Designing a minibinder against a PTS EIIA type-2 domain-containing protein

The target is a PTS EIIA type-2 domain-containing protein from an Elusimicrobiota bacterium.

Target sequence: MLPFFPDKKDPPPPALGTPENLSAKVPGLVRPKKVRISKILSEDLVIRAPEGVGKNELIELLVNRLCESKGLKDPRLFLAKVLEREQGISTTLDTGLSLPHARTDSIKNIVAALALAPKGIVDPKQSDLTIKLMFLFFSSNRSEMLPLHLQLLRGVSSLFQPSLIEQLSAASNPAAALEIIRKVEAQ

Starting binder: MKSKKEKEYEKFKKEMRKENREELKDILESGEMDKEQLKRLLKIWYVDFGDREIYEELLKIVE

The two are predicted to dock like this:
């Protein structure tokens, strides 16, 4: 059963409910036009998946790296949230993009990590789909994110199409991969 | 009859629907996703926080 509002336990009057809160800027997002994924990522948050790693193992690896990089204290909490979200509808797309994510009160802005898996990782819930790139992110339960969420999902999905995934797989290091992303987003 | 908080929430919902409709229109006009990809994206969006009324409205536009 899909939840109508994931935050049903909390009263819906998120401390907002007004357009004034919608003017607040979220780092890495350009209101209202474009999401800039390269502004959300940093070099230390771009990796290659170890060979033989499974989907959930890669999620855990990215969660641990993200928490270390951003100084987030409880990686097990973040892992639990994203694995719980993945039990709903899997976020693996037929383009080879997996975008595991969760919303949490612990995050004010969007934080993300990227893994390249050129040899492919089978999605256990969709055995005909192969993950070639995983973009793991966390975003806020804050009301400012509600109107931007579709923009974020669009931005990630439209950016990481098969042609870009292939280019990134050929990059020699994380800095080169990130620069490729920057150049594509600038066009 | 409606309280100040209720009026503010209704205004927020109206603006959110407008923004989501505009975003969907841009996706459709750009051709960046086919219908099945877009339906998948909307399901992911709905699981995350979705308003059922907004989701059903957007899905009808795609179909």
């Amino acid at each position: 059963m899909l939840p109508f509002f994931p935050d049903k336990k909390d009263p819906p009057p998120p401390a907002l409910g007004t357009p004034e809160n919608l003017s607040a800027k979220v780092p890495g997002l350009v209101r209202p036009k474009k999401v800039r994924i390269s502004k959300i990522l940093s070099e230390d948050l771009v990796i290659r998946a170890p060979e033989g790693v499974g989907k959930n193992e890669l999620i855990e690896l990215l969660v641990n790296r993200l928490c270390e990089s951003k100084g987030l204290k409880d990686p097990r909490l973040f892992l639990a949230k994203v694995l719980e979200r993945e039990q709903g509808i899997s976020t693996t797309l037929d383009t080879g993009l997996s975008l595991p994510h969760a919303r949490t009160d612990s995050i004010k802005n969007i934080v993300a990590a990227l893994a390249l898996a050129p040899k492919g990782i089978v999605d256990p819930k969709q055995s005909d789909l192969t993950i070639k790139l995983m973009f793991l992110f966390f975003s806020s339960n804050r009301s400012e994110m509600l109107p931007l969420h579709l923009q974020l999902l669009r931005g990630v999905s439209s950016l990481f199409q098969p042609s870009l995934i292939e280019q990134l797989s050929a990059a020699s290091n994380p800095a080169a991969a990130l620069e490729i992303i920057r150049k594509v987003e600038a066009q | 009859m409606k309280s100040k908080k209720e009026k503010e929430y209704e205004k927020f919902k109206k603006e959110m629907r407008k923004e989501n409709r505009e975003e969907l229109k841009d996706i459709l006009e750009s051709g960046e996703m086919d219908k099945e990809q877009l339906k998948r994206l909307l399901k992911i969006w709905y699981v995350d926080f979705g308003d059922r009324e907004i989701y059903e409205e957007l899905l009808k536009i795609v179909e």

Everything said here about structures and binding comes from computational prediction, not measurement.

The first design makes M16S and E19H in the binder's first helix. Met16 rests against the target's Leu146 and Pro147, and Glu19 forms a salt bridge with target Arg31. The pair is predicted to improve binding. The binder shifts, Ser16 keeps both neighbors, and His19 lies against Pro147. A ring against proline may be worth more than an exposed salt bridge, though neither change is tested alone. Both carry forward.

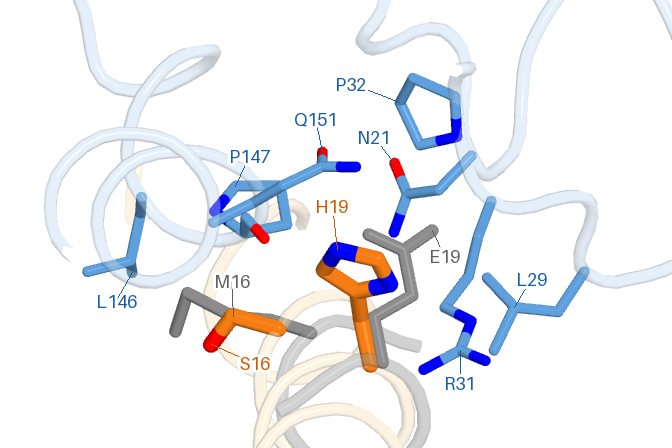
E19H and M16S near target Arg31, Leu146 and Pro147, with old side chains gray, new ones orange and target residues blue. In every panel, a dashed line is a polar contact in that particular model; a bond that most other predictions lack is treated as absent in the text.

Next come S16Y and W45F. Ser16 touches the target's Leu146 and Pro147, while Trp45, in the second helix, sits among target Leu146, His149, Leu150 and Leu153. Predicted binding is greatly reduced. Tyr16 adds target Leu29, but Phe45 retains only Leu150 and the binder moves. The smaller ring probably underfills this largely hydrophobic patch, although the bulky tyrosine could contribute.

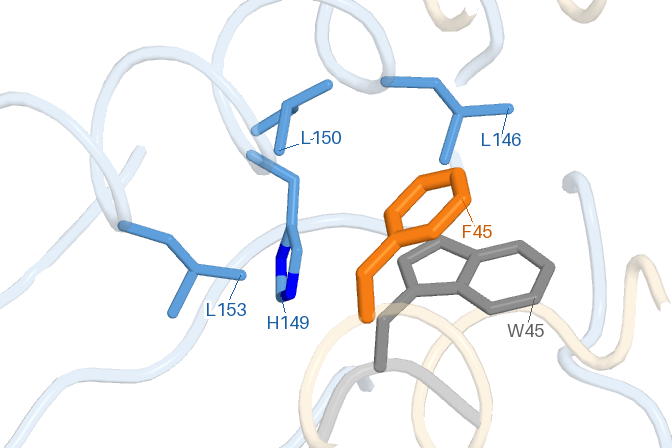
W45F beside target Leu146, His149, Leu150 and Leu153.

E32D and R40Y alter the connecting loop and second helix. Glu32 pairs with target Arg154 and hydrogen-bonds to Ser158; Arg40 hydrogen-bonds to the target's Gln126 and Ser90 backbone. This design is expected to be a much weaker binder. Asp32 keeps the salt bridge but loses Ser158. Tyr40 keeps Ser90 and meets Pro13, Ile89 and Leu93, but loses Gln126. The added packing apparently cannot replace the polar reach of the original side chains.

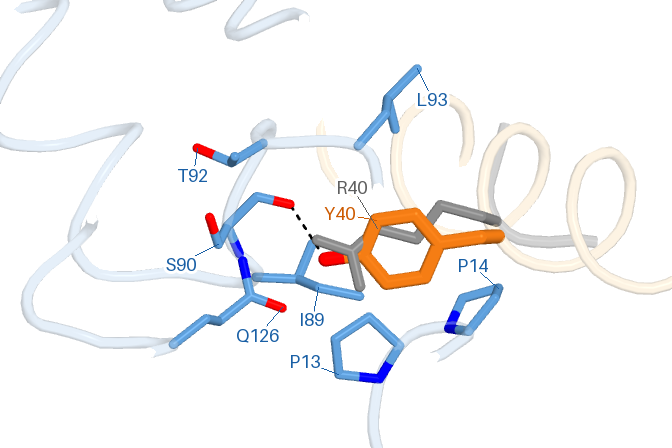
R40Y near target Ile89, Ser90, Leu93 and Gln126, with the old binder overlaid on the new pose.

E32Q and M33F change neighboring loop residues, both touching target Arg154, with Glu32 also bonded to Ser158. They are predicted to destabilize the complex severely. Gln32 hydrogen-bonds to both partners but has no charge for a salt bridge. Phe33 lies against target Ser157 and Ser158, and the repositioned binder loses first-helix contacts with Leu146 and Pro147. Either the missing charge or the bulky ring could be responsible.

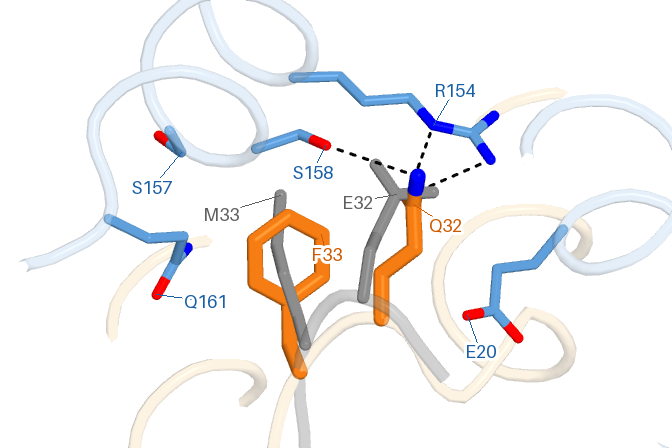
E32Q and M33F by target Arg154, Ser157 and Ser158.

In the first helix, L24Q and D26R replace a leucine touching target Leu150 and an aspartate paired with target Arg31. The combination is predicted to impair binding heavily. Gln24 still meets Leu150, but Arg26 puts positive charge near Arg31, and the binder shifts. Repulsion is a plausible cause, as is placing a polar amide against a leucine.

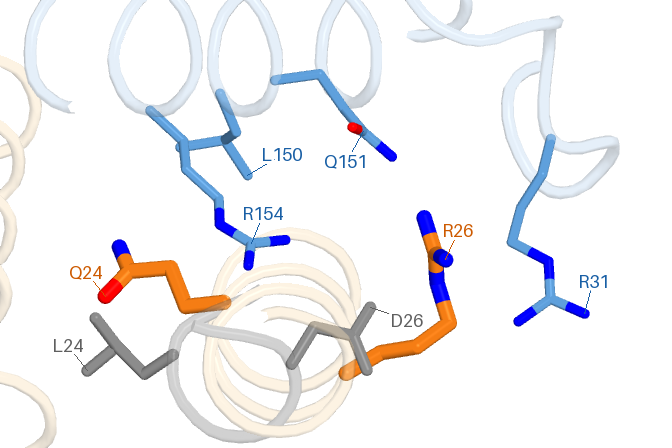
D26R and L24Q near target Arg31, Leu150 and Arg154.

Q37R and R40K both sit in the second helix. Gln37 hydrogen-bonds to target Asp94, and Arg40 to the target's Gln126 and Ser90 backbone. The result is expected to be a stronger binder. Arg37 forms a salt bridge with Asp94 and touches Thr95, while Lys40 keeps the old partners and adds Thr92. Positive side chains seem to suit this loop's acid and exposed oxygens, though the credit cannot be divided. Both changes join the best design so far.

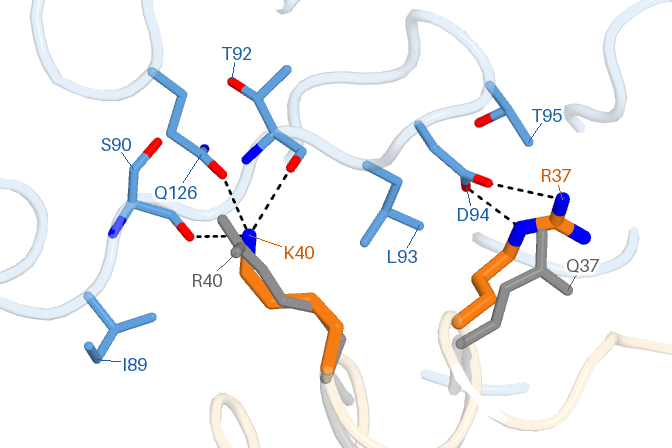
R40K and Q37R alongside target Ser90, Thr92, Asp94, Thr95 and Gln126.

The following design tries E15K and D26E. Glu15 has no lasting target contact, and Asp26 now pairs with target Arg154. Predicted binding is reduced. Lys15 finds no partner and Glu26 keeps the salt bridge, so these contacts do not explain the decline. Elsewhere, binder Phe12 loses target Pro14.

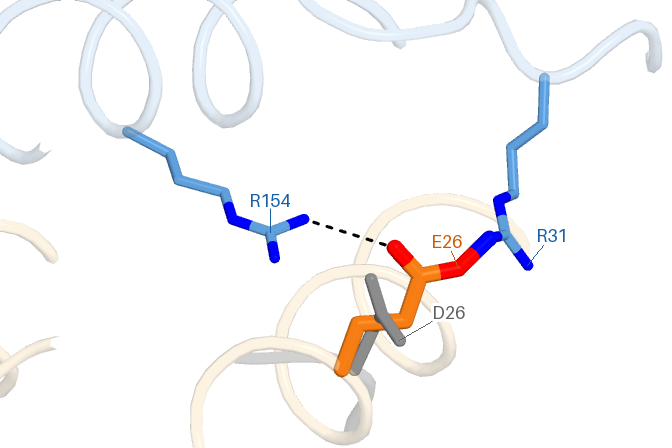
D26E with target Arg31 and Arg154.

D26E is then combined with V47G. Besides Asp26's bridge to target Arg154, this involves Val47, which nestles against the target's Phe5, Arg85 and Ile89. The complex is predicted to be strongly destabilized. In a shifted arrangement, Glu26 only grazes Arg154 and Gly47 hardly reaches Ile89. Glycine removes a hydrophobic side chain and favors helices poorly, which probably explains the larger loss than in the previous D26E design.

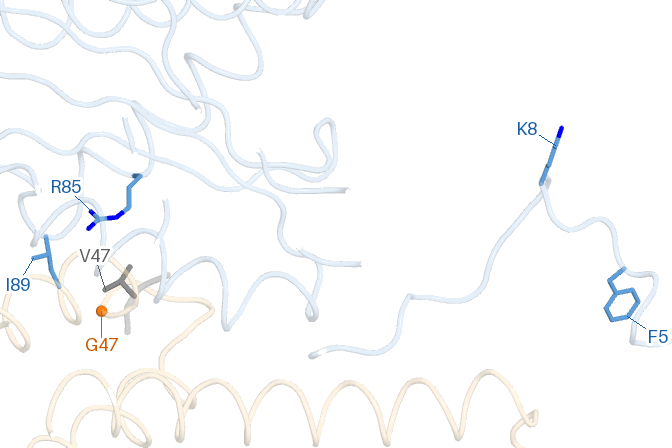
V47G facing target Phe5, Lys8, Arg85 and Ile89.

Another design pairs E15K with N20Q. Glu15 has no steady partner, while Asn20 hydrogen-bonds to the backbone of target Leu146. These changes are predicted to impair binding. Gln20 keeps that bond and adds Leu150, and Lys15 touches Pro147, but the binder moves and its Tyr9 loses target Pro13, Pro14 and Ser143. Both E15K designs decline, which casts suspicion on the lysine without isolating it.

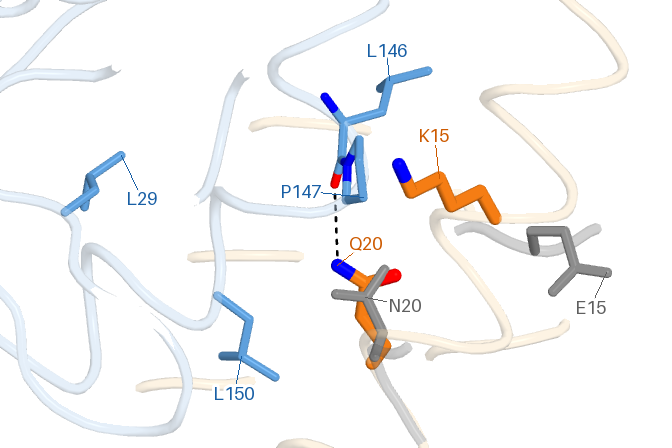
N20Q and E15K near target Leu146, Pro147 and Leu150.

D26W and L41R replace the aspartate paired with target Arg154 and a second-helix leucine touching target Leu153. Predicted binding falls sharply, and the binder cannot be placed reliably, so new contacts are unknown. Removing an acid and putting a charge at a hydrophobic contact could each be costly.

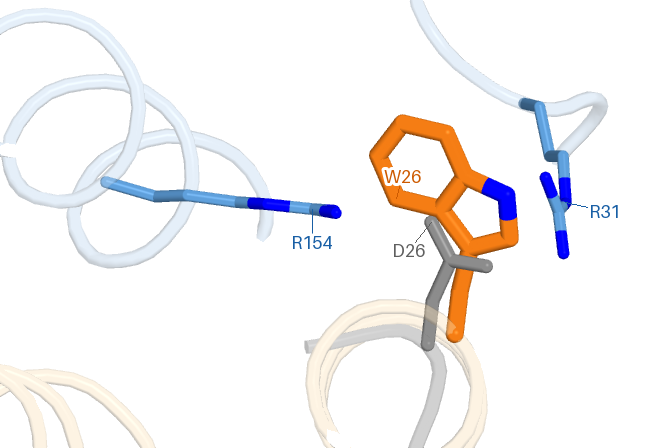
D26W near target Arg31 and Arg154, with the variant superimposed on the earlier design's pose.

With K40N and G50A, the starting points are Lys40's hydrogen bonds to target Ser90, Thr92 and Gln126, and loop residue Gly50's faint contact with target Lys8. A far weaker binder is expected. The binder shifts, Asn40 holds no steady contact, and Ala50 just brushes target Asp10 and Pro11. Asparagine is probably too short to reach lysine's partners, though alanine may also strain the binder's loop.

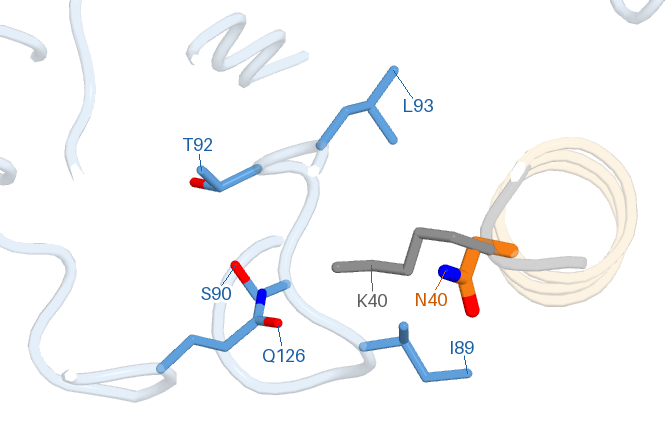
K40N opposite target Ser90, Thr92 and Gln126.

N20M and R37E alter Asn20, bonded to the target's Leu146 backbone, and Arg37, paired with target Asp94. Predicted binding is essentially unchanged, and neither is kept. The binder readjusts, with Met20 against target Leu150 and Glu37 hydrogen-bonded to Gln161. The Asp94 bridge therefore looks dispensable, at least when other contacts can compensate.

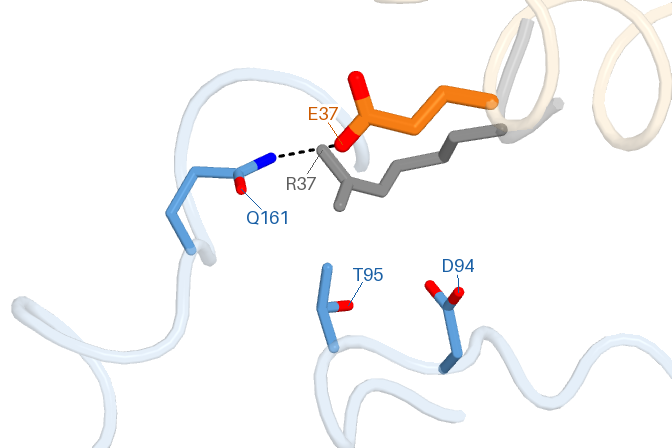
R37E among target Asp94, Thr95 and Gln161.

R37E also appears with Y46E. Arg37 contacts target Asp94 and Thr95, while second-helix Tyr46 only skims target Lys8. This pair is predicted to destabilize the complex. Glu37 again finds Gln161, and Glu46 has no stable partner. Either Glu46 is unfavorable or Met20 was offsetting a cost of Glu37; the contacts do not settle which.

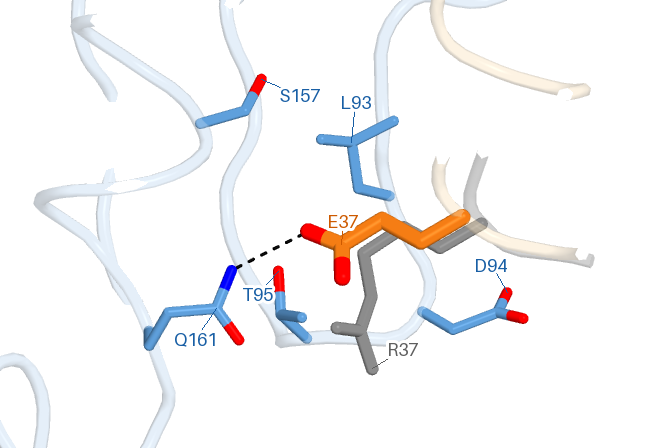
R37E near target Leu93, Asp94, Thr95 and Gln161.

K5R and E15M change the first helix, where Lys5 lightly touches target Leu16 and Glu15 has no regular partner. The design is expected to bind about as well as the best design so far, which stays in place. Arg5 makes no lasting contact and Met15 reaches target Leu29, while a shift takes binder Tyr9 off target Pro13 and Pro14. Gains and losses may cancel.

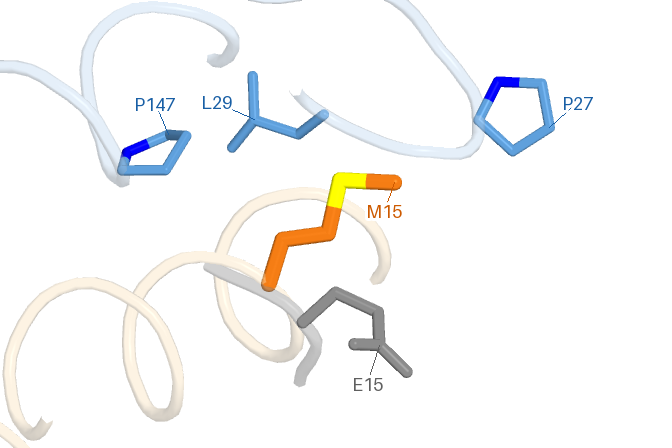
E15M beside target Pro27, Leu29 and Pro147.

H19W and Y46Q replace His19, which touches and hydrogen-bonds to target Pro147, and Tyr46, marginally in contact with target Lys8. Predicted binding barely moves, so neither is retained. Trp19 spreads across target Leu29, Val30, Arg31, Pro32 and Pro147, while Gln46 engages nothing steadily. The wider coverage may be offset by losing the hydrogen bond and contacts with target Pro13 and Pro14.

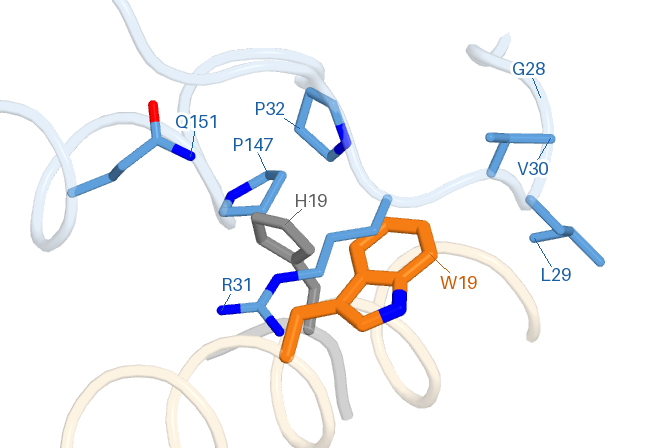
H19W with target Leu29, Val30, Arg31, Pro32 and Pro147.

The next changes are R37K and D48N. Arg37 pairs with target Asp94. Second-helix Asp48 forms a salt bridge with target Arg85 and hydrogen-bonds to His101 and His149, with backbone bonds to Lys8 and Arg103. The design is predicted to impair binding drastically, and no trustworthy bound arrangement emerges. Since position 37 tolerated even charge reversal in one design, neutralizing Asp48 in its basic surroundings is the likelier cause.

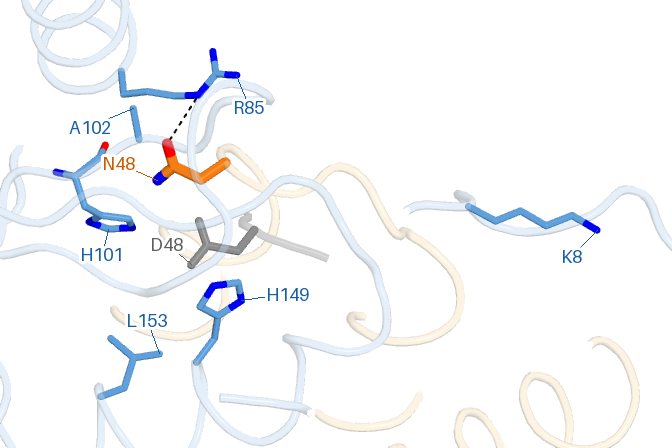
D48N amid target Lys8, Arg85, His101 and His149.

S30T and L41Y modify Ser30, which grazes target Arg154 from the first helix, and Leu41, which rests against target Leu153. Predicted binding is much reduced. Thr30 remains peripheral. Tyr41 touches Leu153, Arg154 and Ser157 and bonds to the Arg154 backbone, but the binder shifts and its Phe12 loses target Pro14 and Leu146. The larger ring may push the binder out of its fit.

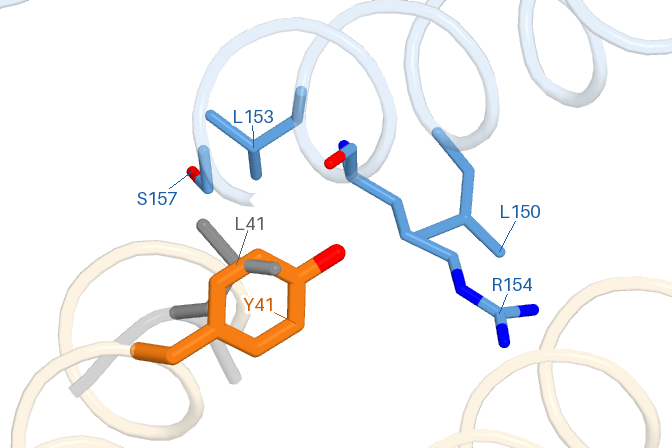
L41Y next to target Leu150, Leu153, Arg154 and Ser157.

The best design overall carries M16S, E19H, Q37R and R40K. It is expected to be a much stronger binder than the starting design, and its interface is confidently predicted.

Final binder: MKSKKEKEYEKFKKESRKHNREELKDILESGEMDKERLKKLLKIWYVDFGDREIYEELLKIVE

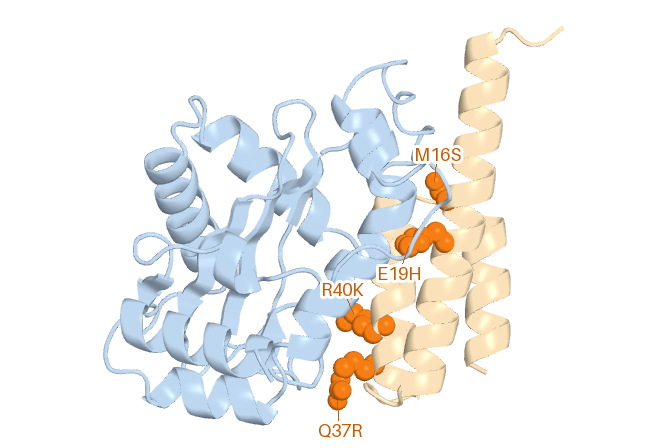
The whole final complex, with the target pale blue, the binder pale orange and side chains that differ from the start as orange spheres.

Although every design combines changes, the predictions favor a fairly consistent pattern. The binder's second helix appears to carry the core: a large aromatic, Trp45, against target His149, Leu150 and Leu153; compact hydrophobics at 41 and 47; and Asp48 facing target Arg85, His101 and His149. Ile44 and Phe49 add packing there but were never varied. Position 40 favors a long, positive hydrogen-bond donor for target Ser90, Thr92 and Gln126, while 37 is more forgiving.

Around target Arg154, the predictions favor binder acids, keeping Asp26 and Glu32 alongside the untested Glu23. Small Ser16 and the ring of His19 suit the target's Leu146 and Pro147, with tryptophan also tolerated at 19. The modelled results argue against neutralizing the acids at 26, 32 and 48, shrinking 45 or 47, using a short residue at 40, and putting bulk or charge at 41. Extra contacts at one position offer little predicted benefit when the rest of the binder loses its fit.